Client: What surface does this nanobody cover on its target, the AdoMet activation domain-containing protein from Desulfonema?

The target is: MEILKNIPIELTPREVMASLSQGKRDPSWMIEPAEKAVEMARDLWEPLIIYDWLRVDGVDGENVNVASDNPGHSVSLHMGPHAGLTEKAEMALVSINSIGEKLDEKVRELNQSGETLLGYLLDSVGVMALSKVGDAASALAEKEAEERGWGVGARLSPGSLVGWPVEGQHQLCGLLPMEKAGLELNSGGIIIPFKSASGFIGMGPEYKSAKVGSVCKFCMHKETCWRRKKNHGEQ

The starting nanobody is: QVQLQESGGGLVQAGGSLRLSCVASGRTVGSMRMVWFRQAPGKERKFVAAIRGELIFYAESVKGRFTISRDNAKNTVHLQMNSLKPEDTAVYYCHSTEYPSLEHYWGKGTQVTVSS

Computed backbone of the complex, before any changes:
């Protein structure tokens, strides 16, 4: 188990505007507020990753059998009908990444003061920052797999993978000592601070991808997958 | 993967009301940030209202007239639009950001027309 802090986050106002607009050009009314939100966020995010390595002992129906060597316990994760996506895994990274609570505190403050556009944009900056911290967690799995001559699977999460509901957070996050990172899980399976995310990344010699970002071939909704069109140029 | 479908648009006289709905599939709306945007012909797309957990955000031009709400049981977000004005005429779009994947999804839009 490791806790990683001081993860650099690079985020521009144009990235914020592009992620919120389907238009061909950035809305002119958003440029100055987006700049303000990004500048404000740099003093507010508190990037953190807590993670551990699991042995994957196999898949039994909808369950993925995993074990942590330290502290030496095992869990049958009820991942749902797509647990077979992990059948090639010999190891996995279990992780939680967070940007802390200060940014959301400021979002609530801006909302209460009536600065709701700035609050909305700051909330959006936080979502993107969380994603970039998640990319750092994926890079840990990619590096470990590369050193072994292995590939990696897609990042799987309760509430994101079809058939793995948010309640699965109790099992997955229970594999990590969340309190040591200042994290907790509520009864509904939501991580506190809210701008936090969990992940399971399988790895092994039978995985073919070096990059976690190759999610399209693991997606059960392949026919409508935007990432497949964007990343492969196929269609 | 999230699909969004708007409904509830139409023609209404100034001062009237409409209720827009956005039904999500593929994920629960409680795990997403749900946003309404609108776009008048020849104009930039503009933020209207958003909901994330207990946080609710409004553009100044709609505050006090529009109410955003979420029905988790029906996996639906609503926009109650009261005291409608001709300047509210636009195509209204539902948008979501999924946590934690951070994917962005757009609906196809629903037309709202407010006559004087």
């Amino acid at each position: 188990m490791e806790i990683l802090k001081n993860i650099p986050i690079e985020l521009t106002p144009r990235e914020v505007m592009a992620s919120l607009s389907q238009g061909k050009r950035d809305p002119s009314w958003m440029i100055e507020p987006a700049e303000k939100a990004v500048e404000m966020a740099r003093d507010l995010w508190e990037p953190l990753i807590i993670y551990d390595w699991l042995r994957v002992d196999g898949v039994d129906g909808e369950n993925v059998n995993v074990a942590s060597d330290n502290p030496g316990h095992s869990v049958s994760l009820h991942m749902g009908p797509h647990a077979g996506l992990t059948e090639k895994a010999e190891m996995a990274l279990v992780s939680i990444n967070s940007i802390g609570e200060k940014l959301d505190e400021k979002v609530r403050e801006l909302n209460q003061s009536g600065e709701t556009l700035l609050g909305y944009l700051l909330d959006s900056v936080g979502v993107m920052a969380l994603s970039k911290v998640g990319d750092a967690a994926s890079a840990l799995a990619e590096k470990e797999a590369e050193e072994r001559g292995w590939g990696v699977g897609a990042r799987l999460s309760p509430g994101s993978l079809v058939g793995w509901p948010v309640e699965g957070q109790h099992q997955l996050c229970g594999l990590l000592p969340m309190e040591k990172a200042g994290l907790e899980l509520n009864s509904g399976g939501i991580i506190i601070p809210f701008k936090s995310a969990s992940g399971f990344i399988g790895m092994g010699p039978e995985y073919k991808s070096a990059k976690v970002g190759s999610v399209c071939k693991f997606c059960m909704h392949k026919e409508t997958c935007w990432r497949r069109k964007k990343n492969h140029g196929e269609q | 993967q999230v699909q969004l479908q708007e409904s509830g648009g139409g023609l209404v006289q100034a001062g009237g009301s409409l209720r827009l709905s956005c039904v999500a599939s593929g994920r629960t709306v409680g795990s997403m940030r749900m946003v309404w945007f609108r776009q008048a012909p020849g104009k930039e797309r503009k933020f209207v209202a958003a909901i994330r957990g207990e946080l609710i955000f409004y553009a100044e031009s709609v505050k006090g007239r529009f109410t955003i709400s979420r029905d988790n049981a029906k996996n639906t977000v609503h926009l109650q639009m009261n005291s409608l004005k001709p300047e509210d005429t636009a195509v209204y779009y539902c948008h979501s950001t999924e946590y934690p994947s951070l994917e962005h999804y757009w609906g196809k839009g629903t037309q709202v027309t407010v006559s004087s």

Consultant: It covers a largely helical face around the target's Tyr120, Asp123, Ser124 and Val127, along with loops carrying Gly159 and Phe194 and a stretch from Ser19 to Trp29. Numbering is sequential along each chain, not by an antibody scheme. All structures and effects on binding here are a prediction model's estimates, not measurements.

Client: Would a design with glutamate 98 to tyrosine and tyrosine 99 to glutamate be preferred over the start?

Consultant: No; neither is predicted to bind better. In CDR3, Tyr98 rests against the target's Gly159, which Glu98 only grazes. Glu99 keeps the old tyrosine's contacts with target Val127 and Phe194 and adds a salt bridge to Lys195, but lies near the negative Asp123. The nanobody shifts, forming hydrogen bonds to target Tyr120 and Ser160 while losing those to Ser28 and Trp29. Gains and costs may cancel, and the start remains the working design.

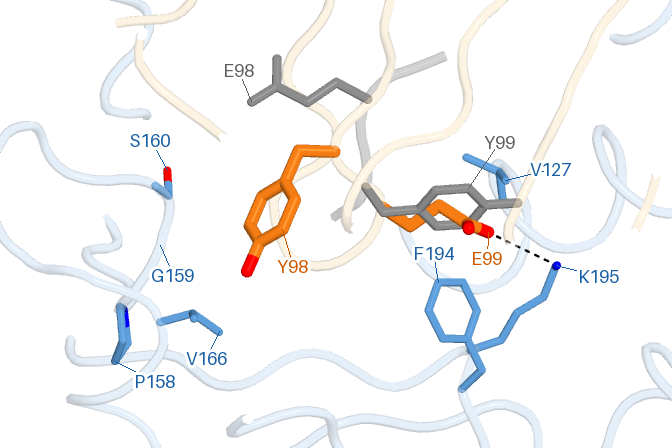
Glutamate 98 to tyrosine and tyrosine 99 to glutamate near target Val127, Gly159 and Lys195, with old side chains gray, new ones orange and target residues blue. In every panel, a dashed line is a polar contact in that particular model; only those that persist from model to model count as bonds in the text.

Client: Rate leucine 102 to arginine as positive, negative or null for affinity.

Consultant: Negative, and by a large predicted margin. This CDR3 leucine lies against the target's Val127 and Ser131. The arginine design cannot be placed reliably, so its contacts are unknown, but a long, charged side chain may fit poorly beside that valine. The leucine stays.

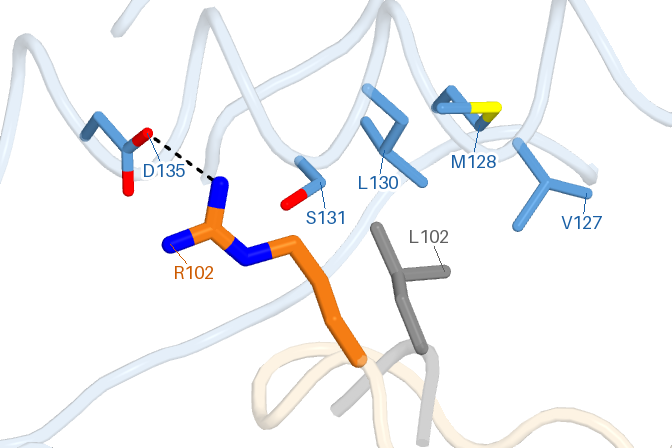
Leucine 102 to arginine, with target Val127, Met128 and Ser131.

Client: Gain, loss or no change from leucine 55 to phenylalanine, proline 100 to threonine, leucine 102 to glycine and histidine 104 to tyrosine?

Consultant: A large predicted loss. In the working design, CDR2's Leu55 touches target Arg108. In CDR3, Pro100 meets target Ala197, Leu102 covers target Val127, and His104 hydrogen-bonds to the backbone of target Ser19. No trustworthy arrangement emerges after the edits. Glycine may remove packing and loosen the loop, but no single edit can be blamed, and all are dropped.

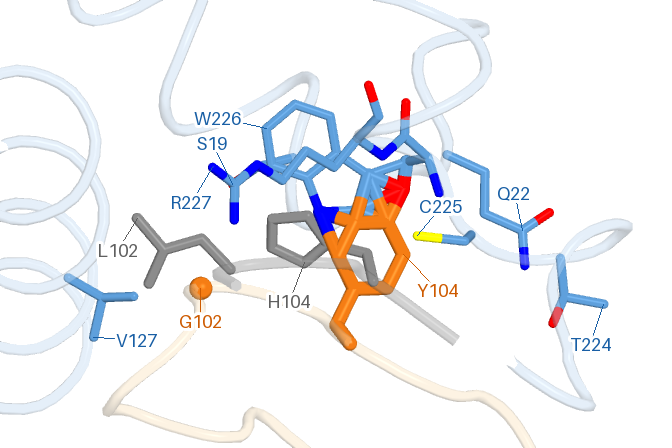
Histidine 104 to tyrosine and leucine 102 to glycine, with target Ser19, Gln22 and Val127.

Client: What happens to affinity with arginine 33 to lysine?

Consultant: Predicted affinity falls sharply. Arg33, in CDR1, lies against the target's Tyr120, forms a salt bridge with Asp123 and hydrogen-bonds to Ser124. Lysine keeps the charge, yet gives no dependable binding position. Charge alone seems insufficient, perhaps because lysine's single amine cannot span those partners as arginine's broad tip does. The edit is left out.

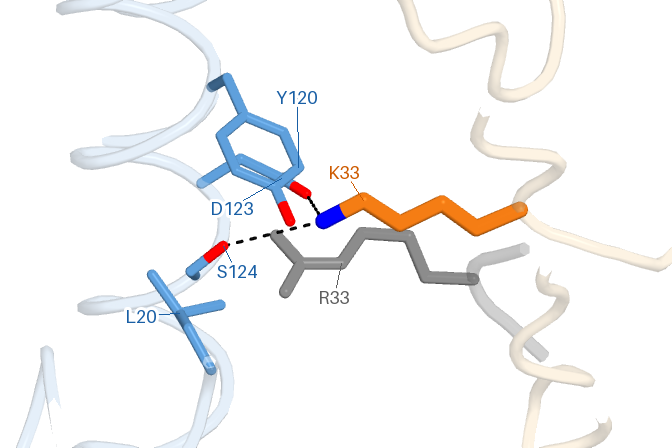
Arginine 33 to lysine, with target Tyr120, Asp123 and Ser124.

Client: Would arginine 33 to asparagine strengthen the grip?

Consultant: No, it weakens the modelled grip. Asparagine makes no lasting target contact, probably because it is too short to span the arginine's partners. The nanobody also shifts, and its Arg52 loses a salt bridge to target Asp104. The working design is unchanged.

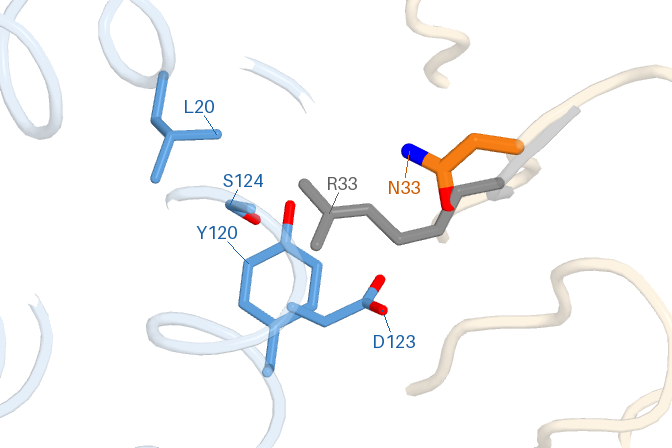
Arginine 33 to asparagine, with target Leu20, Tyr120, Asp123 and Ser124.

Client: Help me understand how recognition responds to serine 31 to leucine, threonine 97 to leucine, tyrosine 99 to isoleucine and leucine 102 to alanine.

Consultant: Predicted recognition improves greatly. In CDR1, Ser31 has no stable contact, whereas Leu31 reaches the target's Gly159, Val166 and Ile190. In CDR3, Leu97 settles against target Val127, which threonine only brushes. Ile99 retains target Val127 and Phe194, and Ala102 keeps that valine while exchanging target Ser131 for Met128.

The nanobody shifts and gives up hydrogen bonds to target Gly159 and Ser28, though it gains one to Tyr120. Burying more nonpolar surface plausibly drives the improvement, but the credit belongs to the set. This becomes the working design.

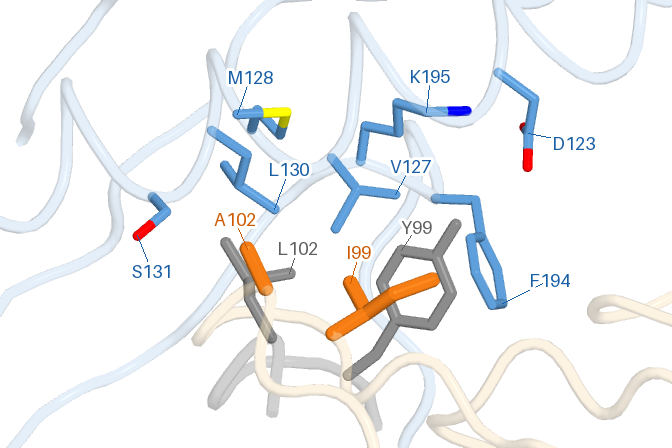
Leucine 102 to alanine and tyrosine 99 to isoleucine, with target Val127, Met128 and Phe194.

Client: Would leucine 55 to isoleucine be preferred over that working design?

Consultant: Yes, it is predicted to bind better. Both side chains lean on the target's Arg108, so the contacts do not explain the difference. Branching closer to the backbone might steady CDR2. Ile55 is carried forward.

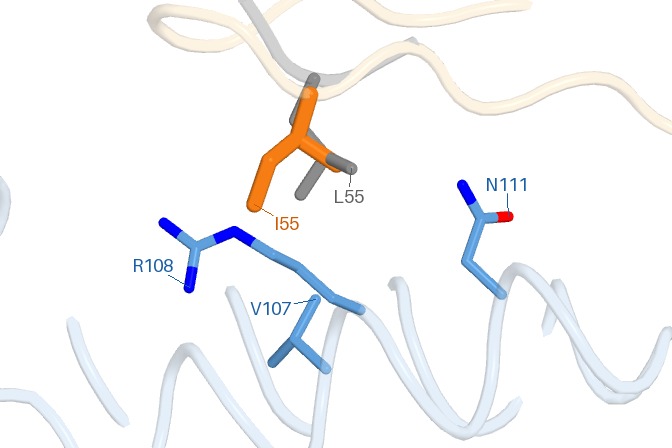
Leucine 55 to isoleucine, with target Val107, Arg108 and Asn111.

Client: How do you rate arginine 33 to glutamine with histidine 104 to asparagine: positive, negative or null?

Consultant: Positive, according to the prediction. Gln33 gives up the salt bridge but hydrogen-bonds to the target's Asp123 and Ser124 and still touches Tyr120. Given the lysine and asparagine results, this suggests that reach and a branched polar tip matter more than charge. Asn104 keeps contact with target Ser19, without histidine's hydrogen bonds or its contacts with Leu20 and Gln22. The nanobody's framework gains contacts with target Gln22 and Trp29. Both edits are kept, with their separate contributions unknown.

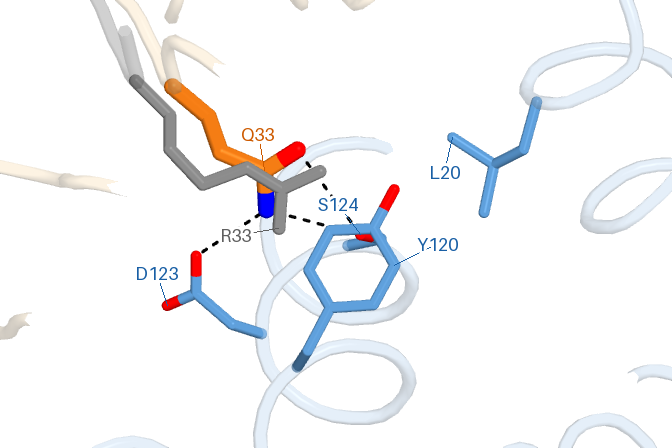
Arginine 33 to glutamine, with target Tyr120, Asp123 and Ser124.

Client: Gain, loss or no change from isoleucine 56 to alanine, phenylalanine 57 to isoleucine, isoleucine 99 to glutamate and proline 100 to glycine?

Consultant: A predicted loss. CDR2's Phe57 spreads across the target's Val107, Asn111, Thr116, Gly119, Tyr120 and Asp123; isoleucine no longer reaches Val107, Gly119 or Asp123. Glu99 loses target Phe194 and puts a charge beside Val127. Ala56 and Gly100 still make backbone hydrogen bonds, to target Asn111 and Ser131 respectively. Thinner packing at 57 and 99 is a plausible cause, though neither is isolated. None of these edits is kept.

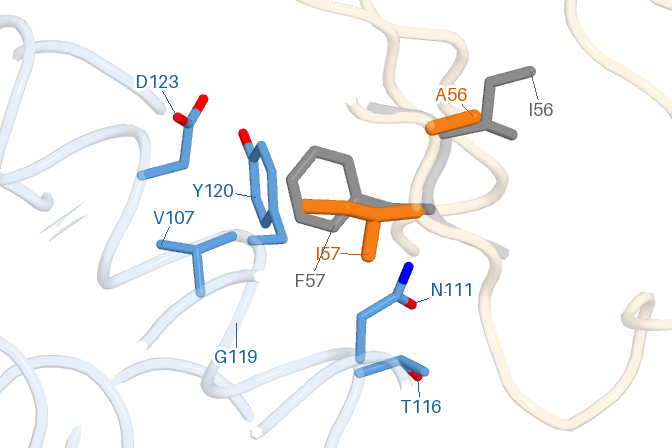
Phenylalanine 57 to isoleucine and isoleucine 56 to alanine, with target Val107, Asn111 and Tyr120.

Client: What happens to affinity with isoleucine 56 to leucine and proline 100 to alanine?

Consultant: Computed affinity rises. Leu56 preserves the backbone hydrogen bond to target Asn111. Ala100 only skims the target's Ser131 and Ala197, whereas proline touches Leu130 and Ala197 and has a backbone bond to Ser131. These local contacts do not explain a gain. Farther away, the nanobody's Thr28 gains a backbone hydrogen bond with target Gly159, and its Leu31 moves from that glycine to target Ile190, so CDR1 may sit better. Both edits join the working design.

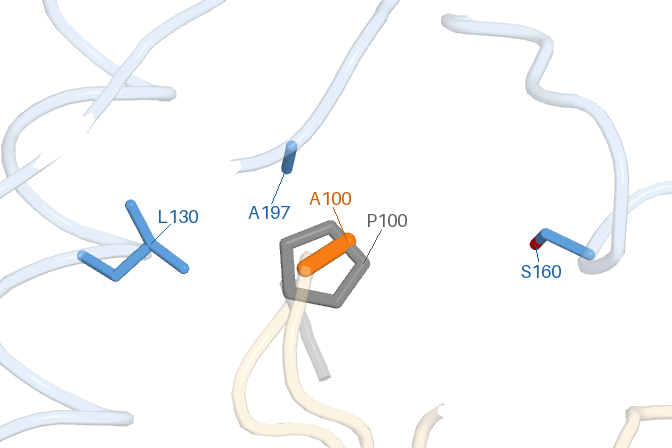
Proline 100 to alanine, with target Leu130, Ser160 and Ala197.

Client: Would arginine 52 to tryptophan with alanine 100 to threonine strengthen the grip?

Consultant: No, the expected grip is far weaker. Arg52, in CDR2, forms salt bridges with the target's Asp104 and Asp123. Tryptophan lies against target Asp123, Val127, Phe194 and Lys195 but cannot balance either acid's charge. Thr100, like alanine, makes only glancing contacts. The lost salt bridges are the likelier cause, although the edits come together. Neither is adopted.

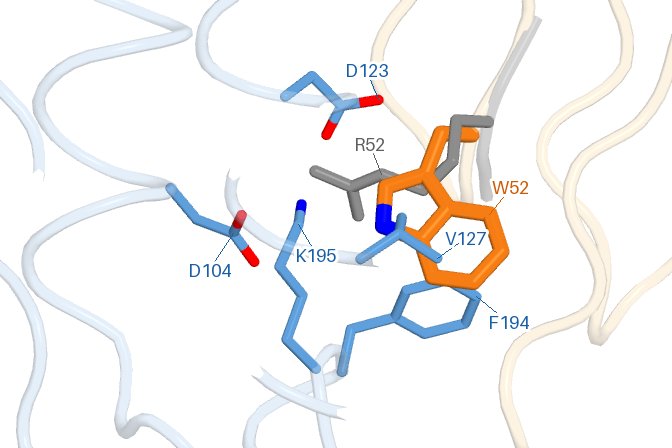
Arginine 52 to tryptophan, with target Asp104, Asp123, Phe194 and Lys195.

Client: I wonder how glutamine 33 to asparagine and phenylalanine 57 to asparagine affect recognition.

Consultant: Predicted recognition suffers badly. Asn33 still hydrogen-bonds to the target's Asp123 but loses Ser124 and Tyr120. Asn57 offers a hydrogen bond to target Asn111 in place of the ring's broad packing, and the nanobody's Leu56 loses its bond to that residue. Both edits withdraw contact from target Tyr120, which may explain the size of the loss. Gln33 and Phe57 stay.

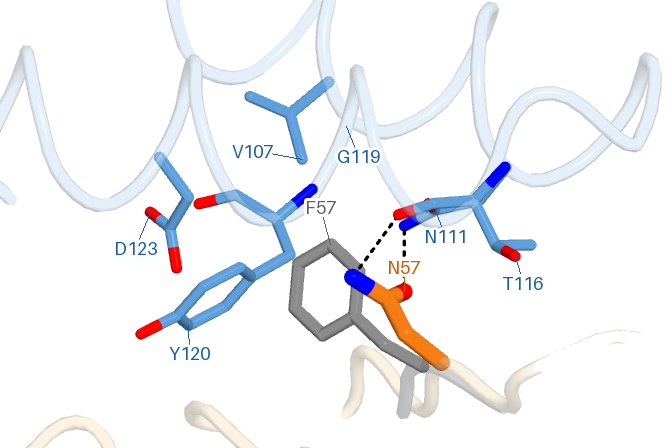
Phenylalanine 57 to asparagine, with target Val107, Asn111, Thr116 and Tyr120.

Client: Would glycine 26 to methionine with arginine 27 to leucine be preferred over the working design?

Consultant: No; they are predicted to bind about equally. In CDR1, Gly26 grazes target Ser160 and Val162, while methionine reaches target His221. Leu27 trades arginine's hydrogen bond to target Ser160 for contact with Lys217. These look like even exchanges at the rim, and the working design stands.

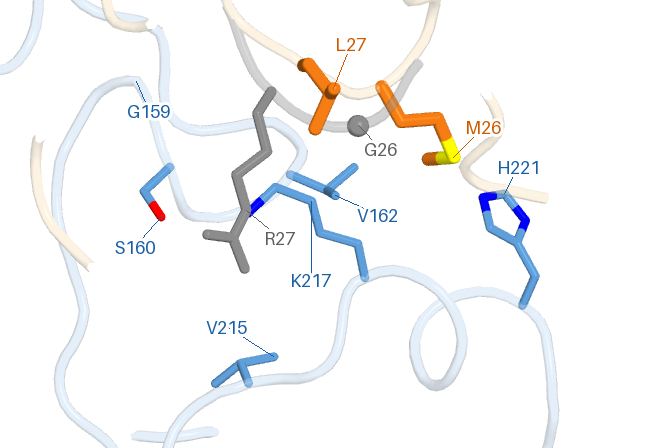
Glycine 26 to methionine and arginine 27 to leucine, with target Ser160, Lys217 and His221.

Client: Rate glycine 26 to phenylalanine as positive, negative or null.

Consultant: Null, most likely, on the prediction. The ring makes fuller contact with target Val162 than glycine does, and the nanobody's Glu98 gains a hydrogen bond to target Ser160. This edge may be too exposed for those additions to matter. Gly26 remains.

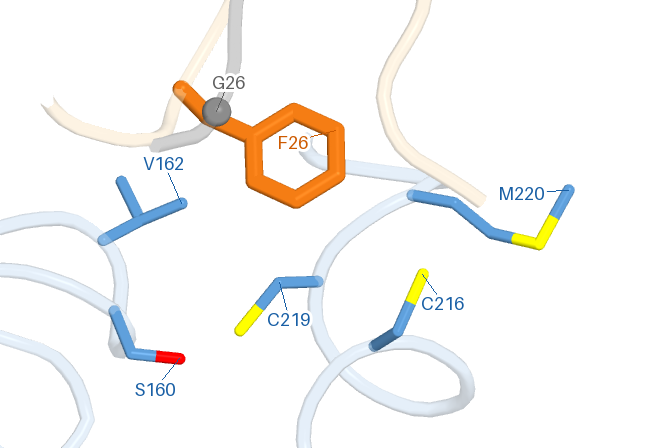
Glycine 26 to phenylalanine, with target Ser160, Val162 and Cys216.

Client: Gain, loss or no change from glycine 30 to valine and glutamate 103 to serine?

Consultant: Essentially no predicted change. CDR1's Gly30 only brushes target Phe194. Valine reaches target Ile190, but the nanobody's Leu31 loses that same contact, so one may simply replace the other. In CDR3, Ser103 gives up glutamate's faint contact with target Ser214. Neither edit is retained.

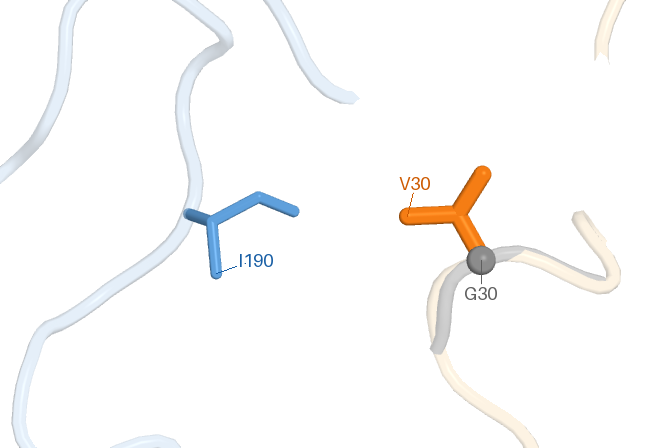
Glycine 30 to valine, with target Ile190.

Client: Which design is best overall?

Consultant: The working design, with Leu31, Gln33, Ile55, Leu56, Leu97, Ile99, Ala100, Ala102 and Asn104 as its new residues. It is predicted to bind far better than the start, with a confidently modelled interface.

Its sequence is: QVQLQESGGGLVQAGGSLRLSCVASGRTVGLMQMVWFRQAPGKERKFVAAIRGEILFYAESVKGRFTISRDNAKNTVHLQMNSLKPEDTAVYYCHSLEIASAENYWGKGTQVTVSS

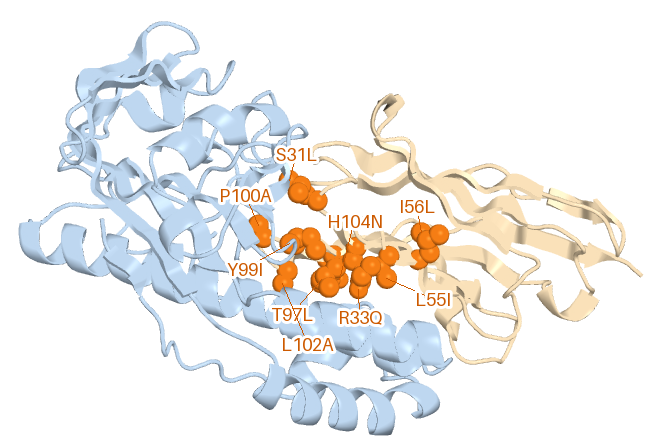
The whole final complex, with the target pale blue, the nanobody pale orange and side chains that differ from the start as orange spheres.

Client: What does this target want from a binder?

Consultant: The predictions favor well-placed polar groups surrounded by nonpolar packing. Binder position 33 suits a side chain that reaches both target Asp123 and Ser124, as glutamine and arginine do. The binder's Arg52 pairs with target Asp104 and Asp123, while its Phe57 lays a broad ring beside target Tyr120.

Around target Val127 and Phe194, the favored binder combination is the nonpolar Leu97, Ile99 and Ala102, together with Leu31 reaching target Ile190. Isoleucine is preferred to leucine at binder position 55, the only gain traced to a single edit.

The predictions argue against lysine or asparagine at binder position 33 and arginine at 102. They also discourage replacing Arg52 or Phe57, although that evidence comes from combined edits. Extra nonpolar bulk at binder positions 26, 27 and 30 makes new contacts at the rim but brings no predicted benefit.